Mutations in a minibinder against Escherichia coli YfeC

The target was the uncharacterized protein YfeC from Escherichia coli O6:H1, possibly a single domain of it: MTPDELARLTGYSRQTINKWVRKEGWTTSPKPGVQGGKARLVHVNEQVREYIRNAERPEGQGEAPALSGDAPLEVLLVTLAKEMTPVEQKQFTSLLLREGIIGLLQRLGIRDSK

The starting design was a minibinder of 64 residues: PNPEDYTIEELKAMLEKNVAQQEEFIKENKDVSSKSAKRNVRAVLRIYRAIIFMLIDLIEKKEQ

Backbone model:
């Protein structure tokens, strides 16, 4: 996945992605058929995904044993997920993948479908 | 249906839909200034990123 594609998918700038590739030591390879190494592929492994998911953490504050920011809703959602059966978890996940956050909120009656 | 049961074409369509939702959300919220509003924006972006990476992982598994 190119840095431009990753930036679009994550909502960060290409410059931010390239900075992270360099600073965090993310694995890249040359894009096949492109000479000069201008089109690099970022290997989006679990390390990369976890870093980007948690990118809202302040740099240099390595000890945040709990995410203390907007914890109430996030704590409730984690607890809810733990109380679901594996089948329910898969169905909930499928809904989010299929419809996104907007679709979920519409089905809950929280967001107007218009 | 389980997330693993979707076809590659379906997963790609879902991926583009979620990316578009995230892009529009970012556009609509780029000028928020309050600390509470910024915190909410970051939380929503974390959810979008989790969805998007899960879709990417599923697509990659099916392409292997």

The site on YfeC drew on an early stretch around Arg8 to Tyr12, a helix and adjoining loop from Arg49 to Pro58, and a mostly helical stretch from Lys90 to Gly103. The binder had an N-terminal loop and two helices, and at the outset it could not be placed on the target with confidence. Every structure and binding outcome described here came from computational prediction, and none was measured.

With K17R/V19Q/R42Y in place, the binder was predicted to roughly match the starting design. The first helix exchanged one positive side chain for another and a small hydrophobic one for an amide, while the second traded an arginine for an aromatic ring. Neither design had a reliable pose from which to read contacts, and the starting design remained the current lead.

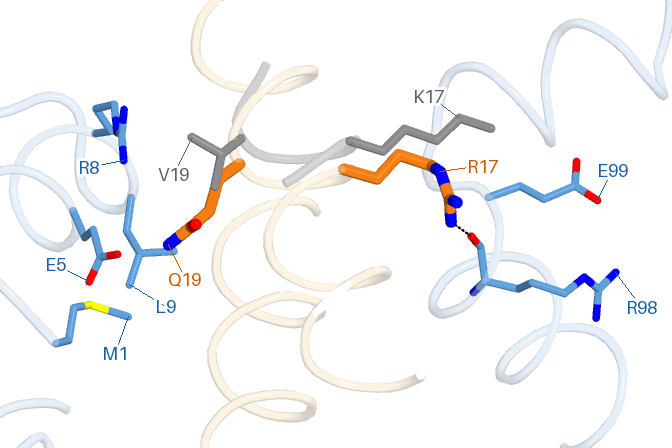
K17R/V19Q is shown with old side chains in gray, new ones in orange and target residues, including Arg8, Leu9, Arg98 and Glu99, in blue. Here and below, any dashes link polar atoms that lie close in one sampled model; the text follows the consensus of the predictions, so the two can differ.

The predicted effect of P3T/N18Q on binding was detrimental. Threonine replaced a rigid proline in the binder's loop, and the amide at position 18 in the first helix grew by one methylene group. With no dependable placement before or after, the cause stayed unknown, and both mutations were dropped.

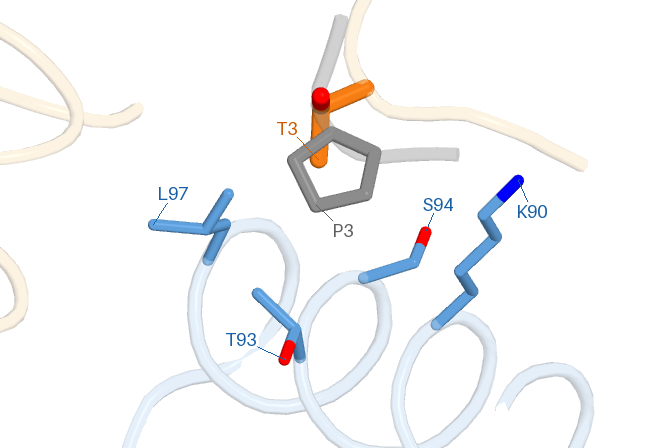
P3T is shown with target Lys90, Thr93, Ser94 and Leu97.

E23Q/I52V amounted to a roughly neutral change in modelled binding. These conservative mutations removed a negative charge from the first helix and trimmed a hydrophobic side chain in the second. The binder's position was still uncertain, and the starting design was kept.

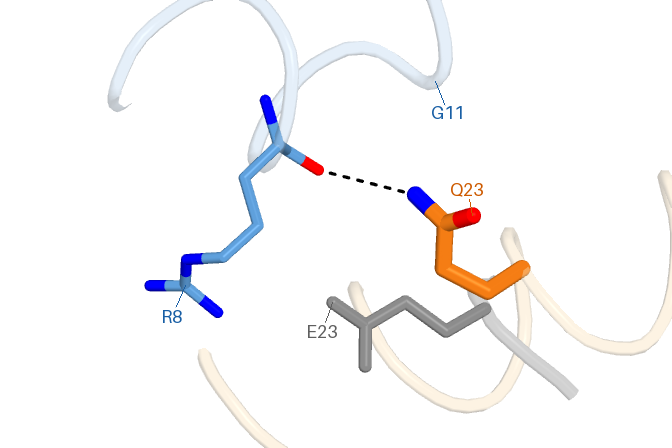
E23Q is shown with target Arg8 and Gly11.

Upon P1N/V19H, the complex was predicted to form about as readily as before. The binder's first residue became polar, and an imidazole ring replaced valine in the first helix. As in the variant carrying glutamine at position 19, no definite interface emerged, and the current lead did not change.

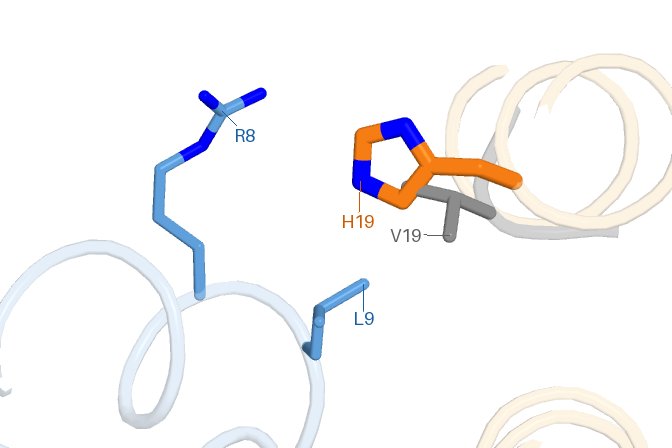
V19H is shown with target Arg8 and Leu9.

With E23K/R42Y/R46Y in place, the binder was predicted to outperform the starting design, and this variant became the current lead. It now took up a definite position. In its second helix, Tyr42 hydrogen-bonded to target Asn54 and lay against that residue and target Glu56, Arg57, Pro58 and Glu74. One turn along, Tyr46 rested on target Arg53 and Asn54, whereas binder Lys23 made no consistent contact.

A tyrosine offers a broad ring for packing and a hydroxyl for hydrogen bonding, without a charge. That plausibly suited a patch containing the target's own Arg53 and Arg57 better than the binder's arginines had. R42Y had appeared earlier in a neutral variant, however, so it was no guarantee of improvement.

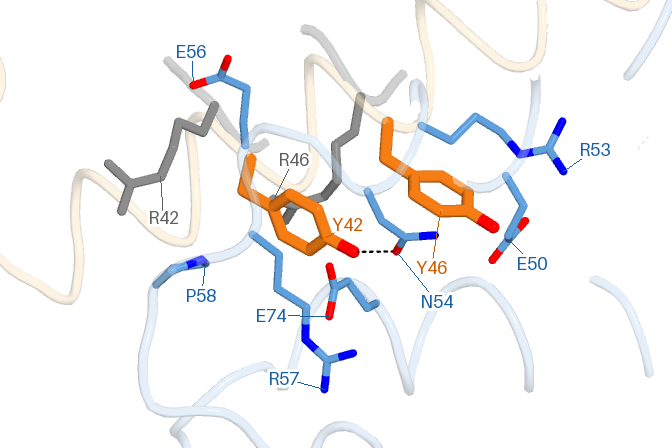
R42Y/R46Y is shown with target residues including Arg53, Asn54, Glu56, Arg57, Pro58 and Glu74.

The effect of N2Q/N18W/Q22T on predicted binding was severely detrimental. In the current lead, binder Asn18 hydrogen-bonded to the backbone of target Leu97 and binder Gln22 to the backbone of target Leu9, while binder Asn2 only grazed the surface. The variant had no reliable pose and was discarded. Bonds to a backbone demand the proper reach and angle, which a bulky tryptophan or a short threonine may have failed to supply, though the mutations were not tested separately.

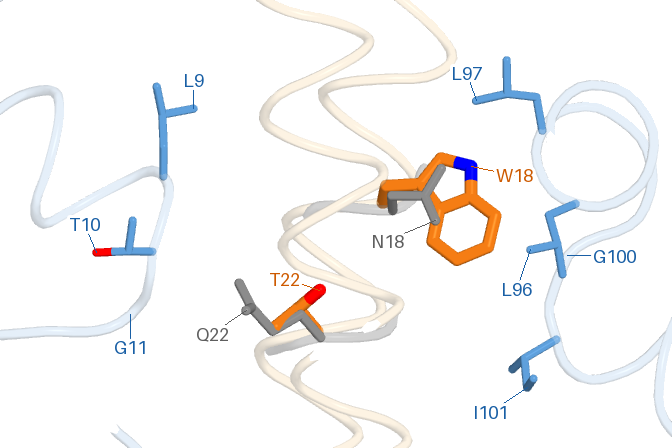
N18W/Q22T is shown with target residues including Leu9, Thr10, Leu96 and Leu97.

Y42R/Y46R was a downgrade to modelled binding. Restoring the original arginines removed the rings that had lain along target Arg53 to Pro58, and the binder's placement became uncertain again. Because binder Lys23 was still present, this variant isolated the tyrosines as a pair and showed that E23K alone did not sustain the gain. Both tyrosines stayed.

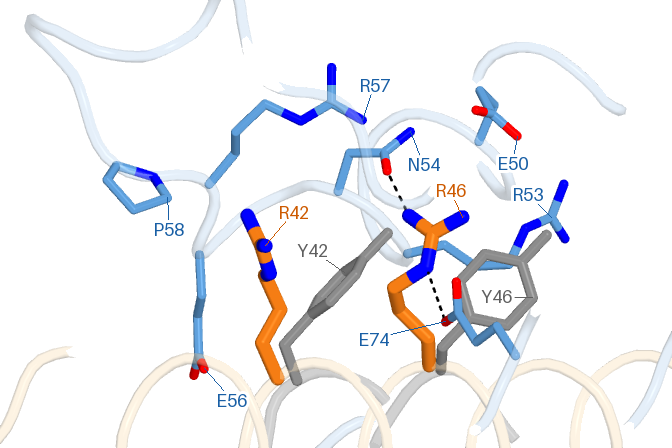
Y42R/Y46R is shown with target residues including Arg53, Asn54, Glu56, Arg57 and Pro58.

Upon N18Q/R49M, the complex was predicted to form far less readily, and the variant was set aside. Binder Arg49 had hydrogen-bonded to target Tyr12 and the backbone of target Thr10, while lying against target Tyr12 and Arg53. Methionine kept a long side chain but could not donate those bonds, and glutamine may have been too long to reproduce the bond from binder Asn18 to the target backbone. Either could explain why no trustworthy pose remained. Replacing Asn18 had again accompanied a loss, but again with other changes present.

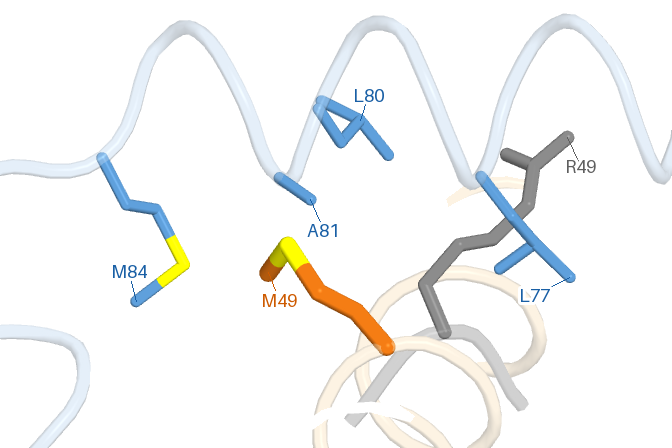
R49M is shown with the old binder laid onto the new pose, alongside target Leu77, Leu80, Ala81 and Met84.

With I51L/D57W in place, the binder was predicted to underperform the current lead by a wide margin. Binder Ile51 had sat against target Leu96 and Leu97, and binder Asp57 had formed a salt bridge with target Arg49. The variant could not be placed reliably and was dropped. Exchanging a paired charge for a large ring was the more drastic change chemically, but leucine's different branching could also have contributed.

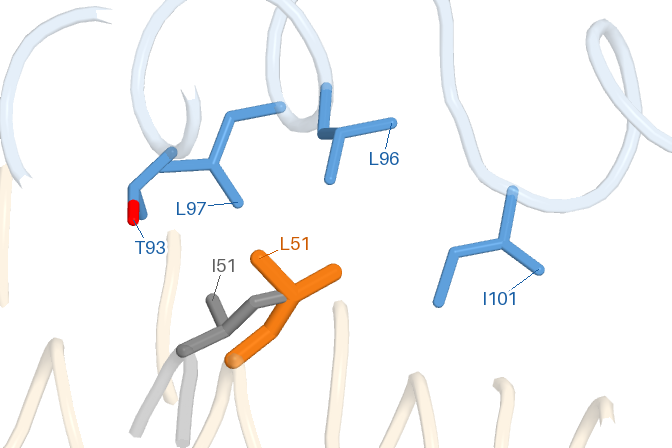
I51L is shown with target Thr93, Leu96, Leu97 and Ile101.

The computed effect of Y46R/I51S on binding was detrimental, although a definite pose survived. Binder Arg46 formed salt bridges with target Glu56 and Glu74 in place of the tyrosine's packing against target Arg53 and Asn54, and the small Ser51 only brushed target Leu96 and Leu97. Some packing appeared elsewhere, but binder Leu45 lost its contact with target Glu56 and binder Arg49 its bond to the backbone of target Thr10. The new salt bridges apparently did not make up for the losses, and the current lead stood.

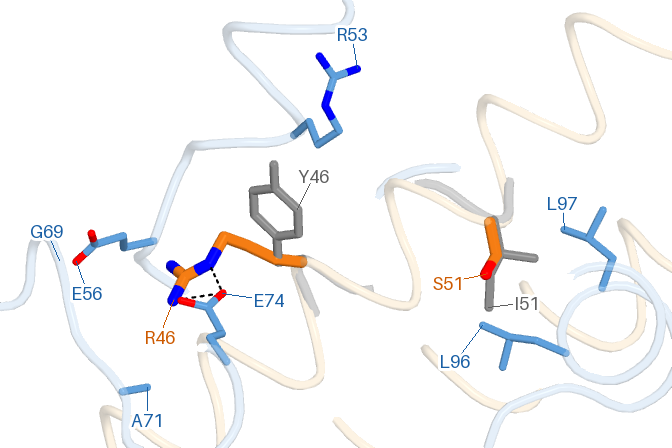
Y46R/I51S is shown with target residues including Arg53, Glu56, Glu74, Leu96 and Leu97.

Y6F/Y42R/Y46R came out as a downgrade to predicted binding and was not kept. Lacking a hydroxyl, binder Phe6 still touched target Ser94 but lost the hydrogen bond to target Arg98. This time the arginines found partners: Arg42 bonded to the backbone of target Leu67 and Gly69, while Arg46 contacted target Arg53 and Asn54 and formed salt bridges with target Asp70 and Glu74. Meanwhile binder Leu45, Ile52 and Phe53 each lost packing. Arginines here seemed to favor another arrangement, with more charge pairing but a less snug second helix.

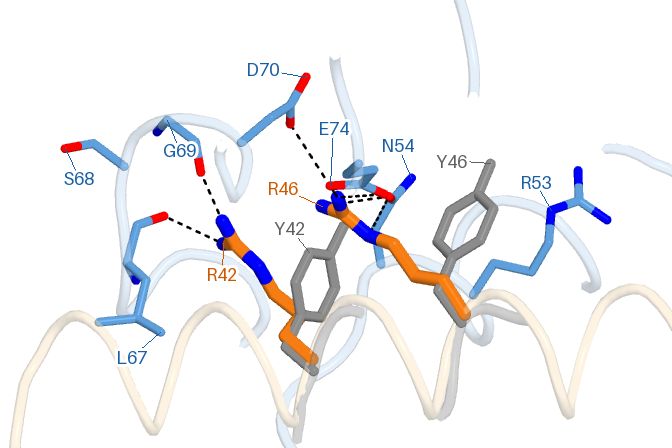
Y42R/Y46R is shown with target residues including Arg53, Asn54, Leu67, Gly69, Asp70 and Glu74.

Upon L15Y/E16W/K17D, the modelled complex formed far less readily. In the first helix, Leu15 had touched target Leu9, Glu16 had formed a salt bridge with target Arg8, and Lys17 had lain against target Glu99. The mutations added bulk, removed the acid from that bridge and put a negative charge where it could repel target Glu99. Any of these might have cost the binder its definite pose, and none was carried forward.

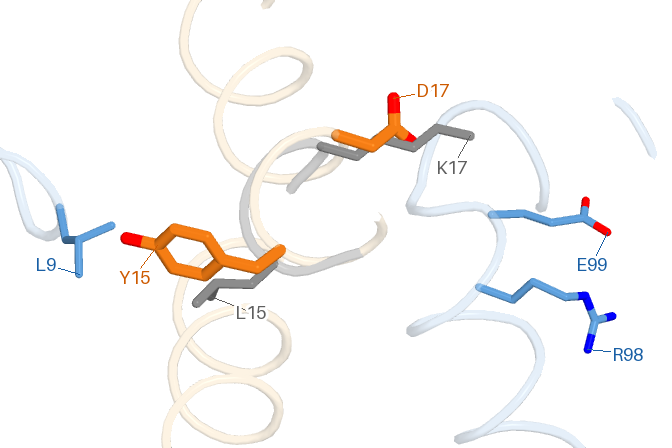
L15Y/K17D is shown with target Leu9, Arg98 and Glu99.

With K17R/I51S in place, the binder was predicted to outperform the current lead, and it took over that role. Binder Arg17 kept the contact with target Glu99 and added a hydrogen bond to the backbone of target Arg98, a task well suited to a guanidinium group. Binder Ser51 again made little contact, but binder Ile47 now reached target Leu96 and binder Gln21 met target Gly100. Binder Tyr6 shifted its packing from target Ser94 to Arg98, and binder Met54 lost touch with target Thr93.

The smaller serine may have let its neighbors settle differently. Still, K17R had been part of a neutral variant and I51S part of a worse one, so the benefit seemed to depend on context and could not be assigned to either alone.

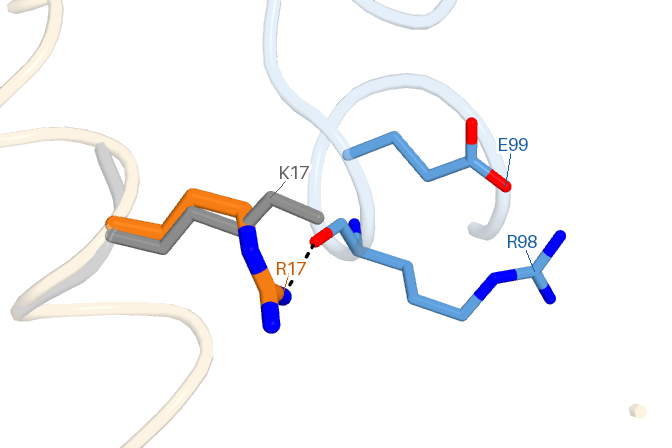
K17R is shown with target Arg98 and Glu99.

The effect of P1Q/E24R on predicted binding was about neutral. Binder residue 1 hydrogen-bonded to target Ser94 through its own backbone, whether it was proline or glutamine, and binder Arg24 scarcely reached target Ile102. Gains elsewhere, including a bond from binder Asn2 to target Lys90, came with losses such as the contact of binder Pro3 with target Leu97. The current lead was retained.

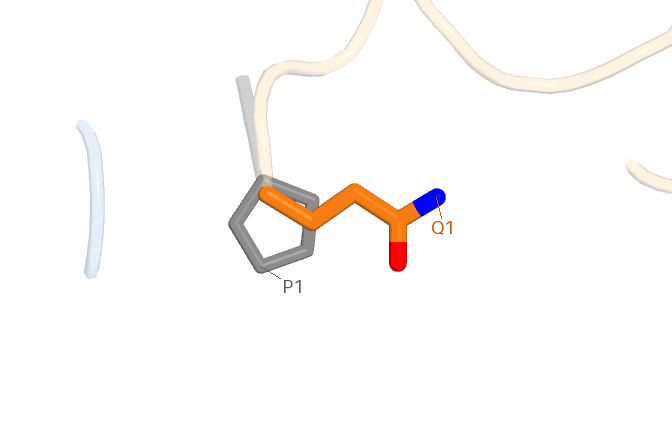
P1Q is shown with no target residue near enough to be drawn.

P1Q/N2G was an upgrade to modelled binding, and both mutations were kept. Binder Gln1 preserved the backbone bond to target Ser94. Binder Asn2 had skimmed target Lys90 and Ser94, and Gly2 skimmed only the latter, while farther away binder Tyr46 renewed its packing against target Asn54. These small shifts did not clearly explain the gain. Since P1Q had just appeared in a neutral variant, glycine's backbone freedom may have helped the loop, but N2G was never tried alone.

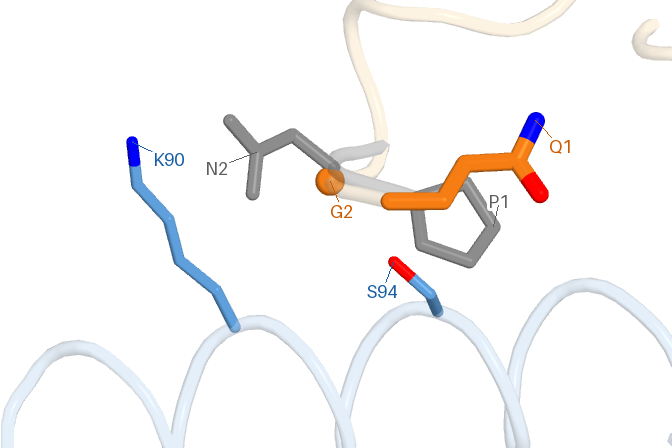
P1Q/N2G is shown with target Lys90 and Ser94.

That variant was the best design overall, differing from the start by P1Q/N2G/K17R/E23K/R42Y/R46Y/I51S. Its predicted binding was far better than the starting design's, although its interface was modelled with only moderate confidence.

The final sequence was: QGPEDYTIEELKAMLERNVAQQKEFIKENKDVSSKSAKRNVYAVLYIYRASIFMLIDLIEKKEQ

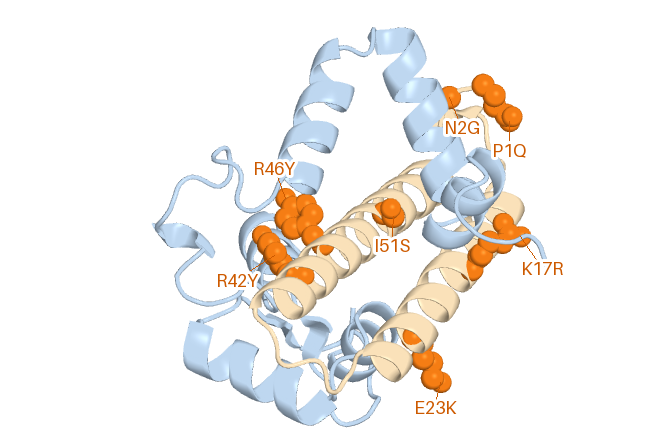
The whole final complex is shown with the target in pale blue, the binder in pale orange and the side chains that differ from the start as orange spheres.

Against YfeC, the predictions favored tyrosines at binder positions 42 and 46, lying along target Arg53 to Pro58, and this pair had the most direct support. They also favored designs with side chains able to bond to the target's backbone: Arg17, Asn18 and Gln21 along target Leu97 to Ile102, and Gln22 and Arg49 at target Leu9 and Thr10. Acids at binder positions 16 and 57 paired with target Arg8 and Arg49. Hydrophobic residues at binder positions 15, 19, 52 and 56 covered target Leu9, those at 14, 54 and 55 covered target Leu97, and binder Phe53 lay against target Val44 and Ile52. Many of these roles were read from the modelled structure or from grouped mutations.

The predictions accommodated a small residue at binder position 51 alongside Arg17, and glycine at position 2 alongside Gln1. They disfavored variants that returned the tyrosines to arginine, even when new salt bridges formed, as well as those that altered Asn18, Gln22 or Arg49 of the binder or put tryptophan in place of its paired acids.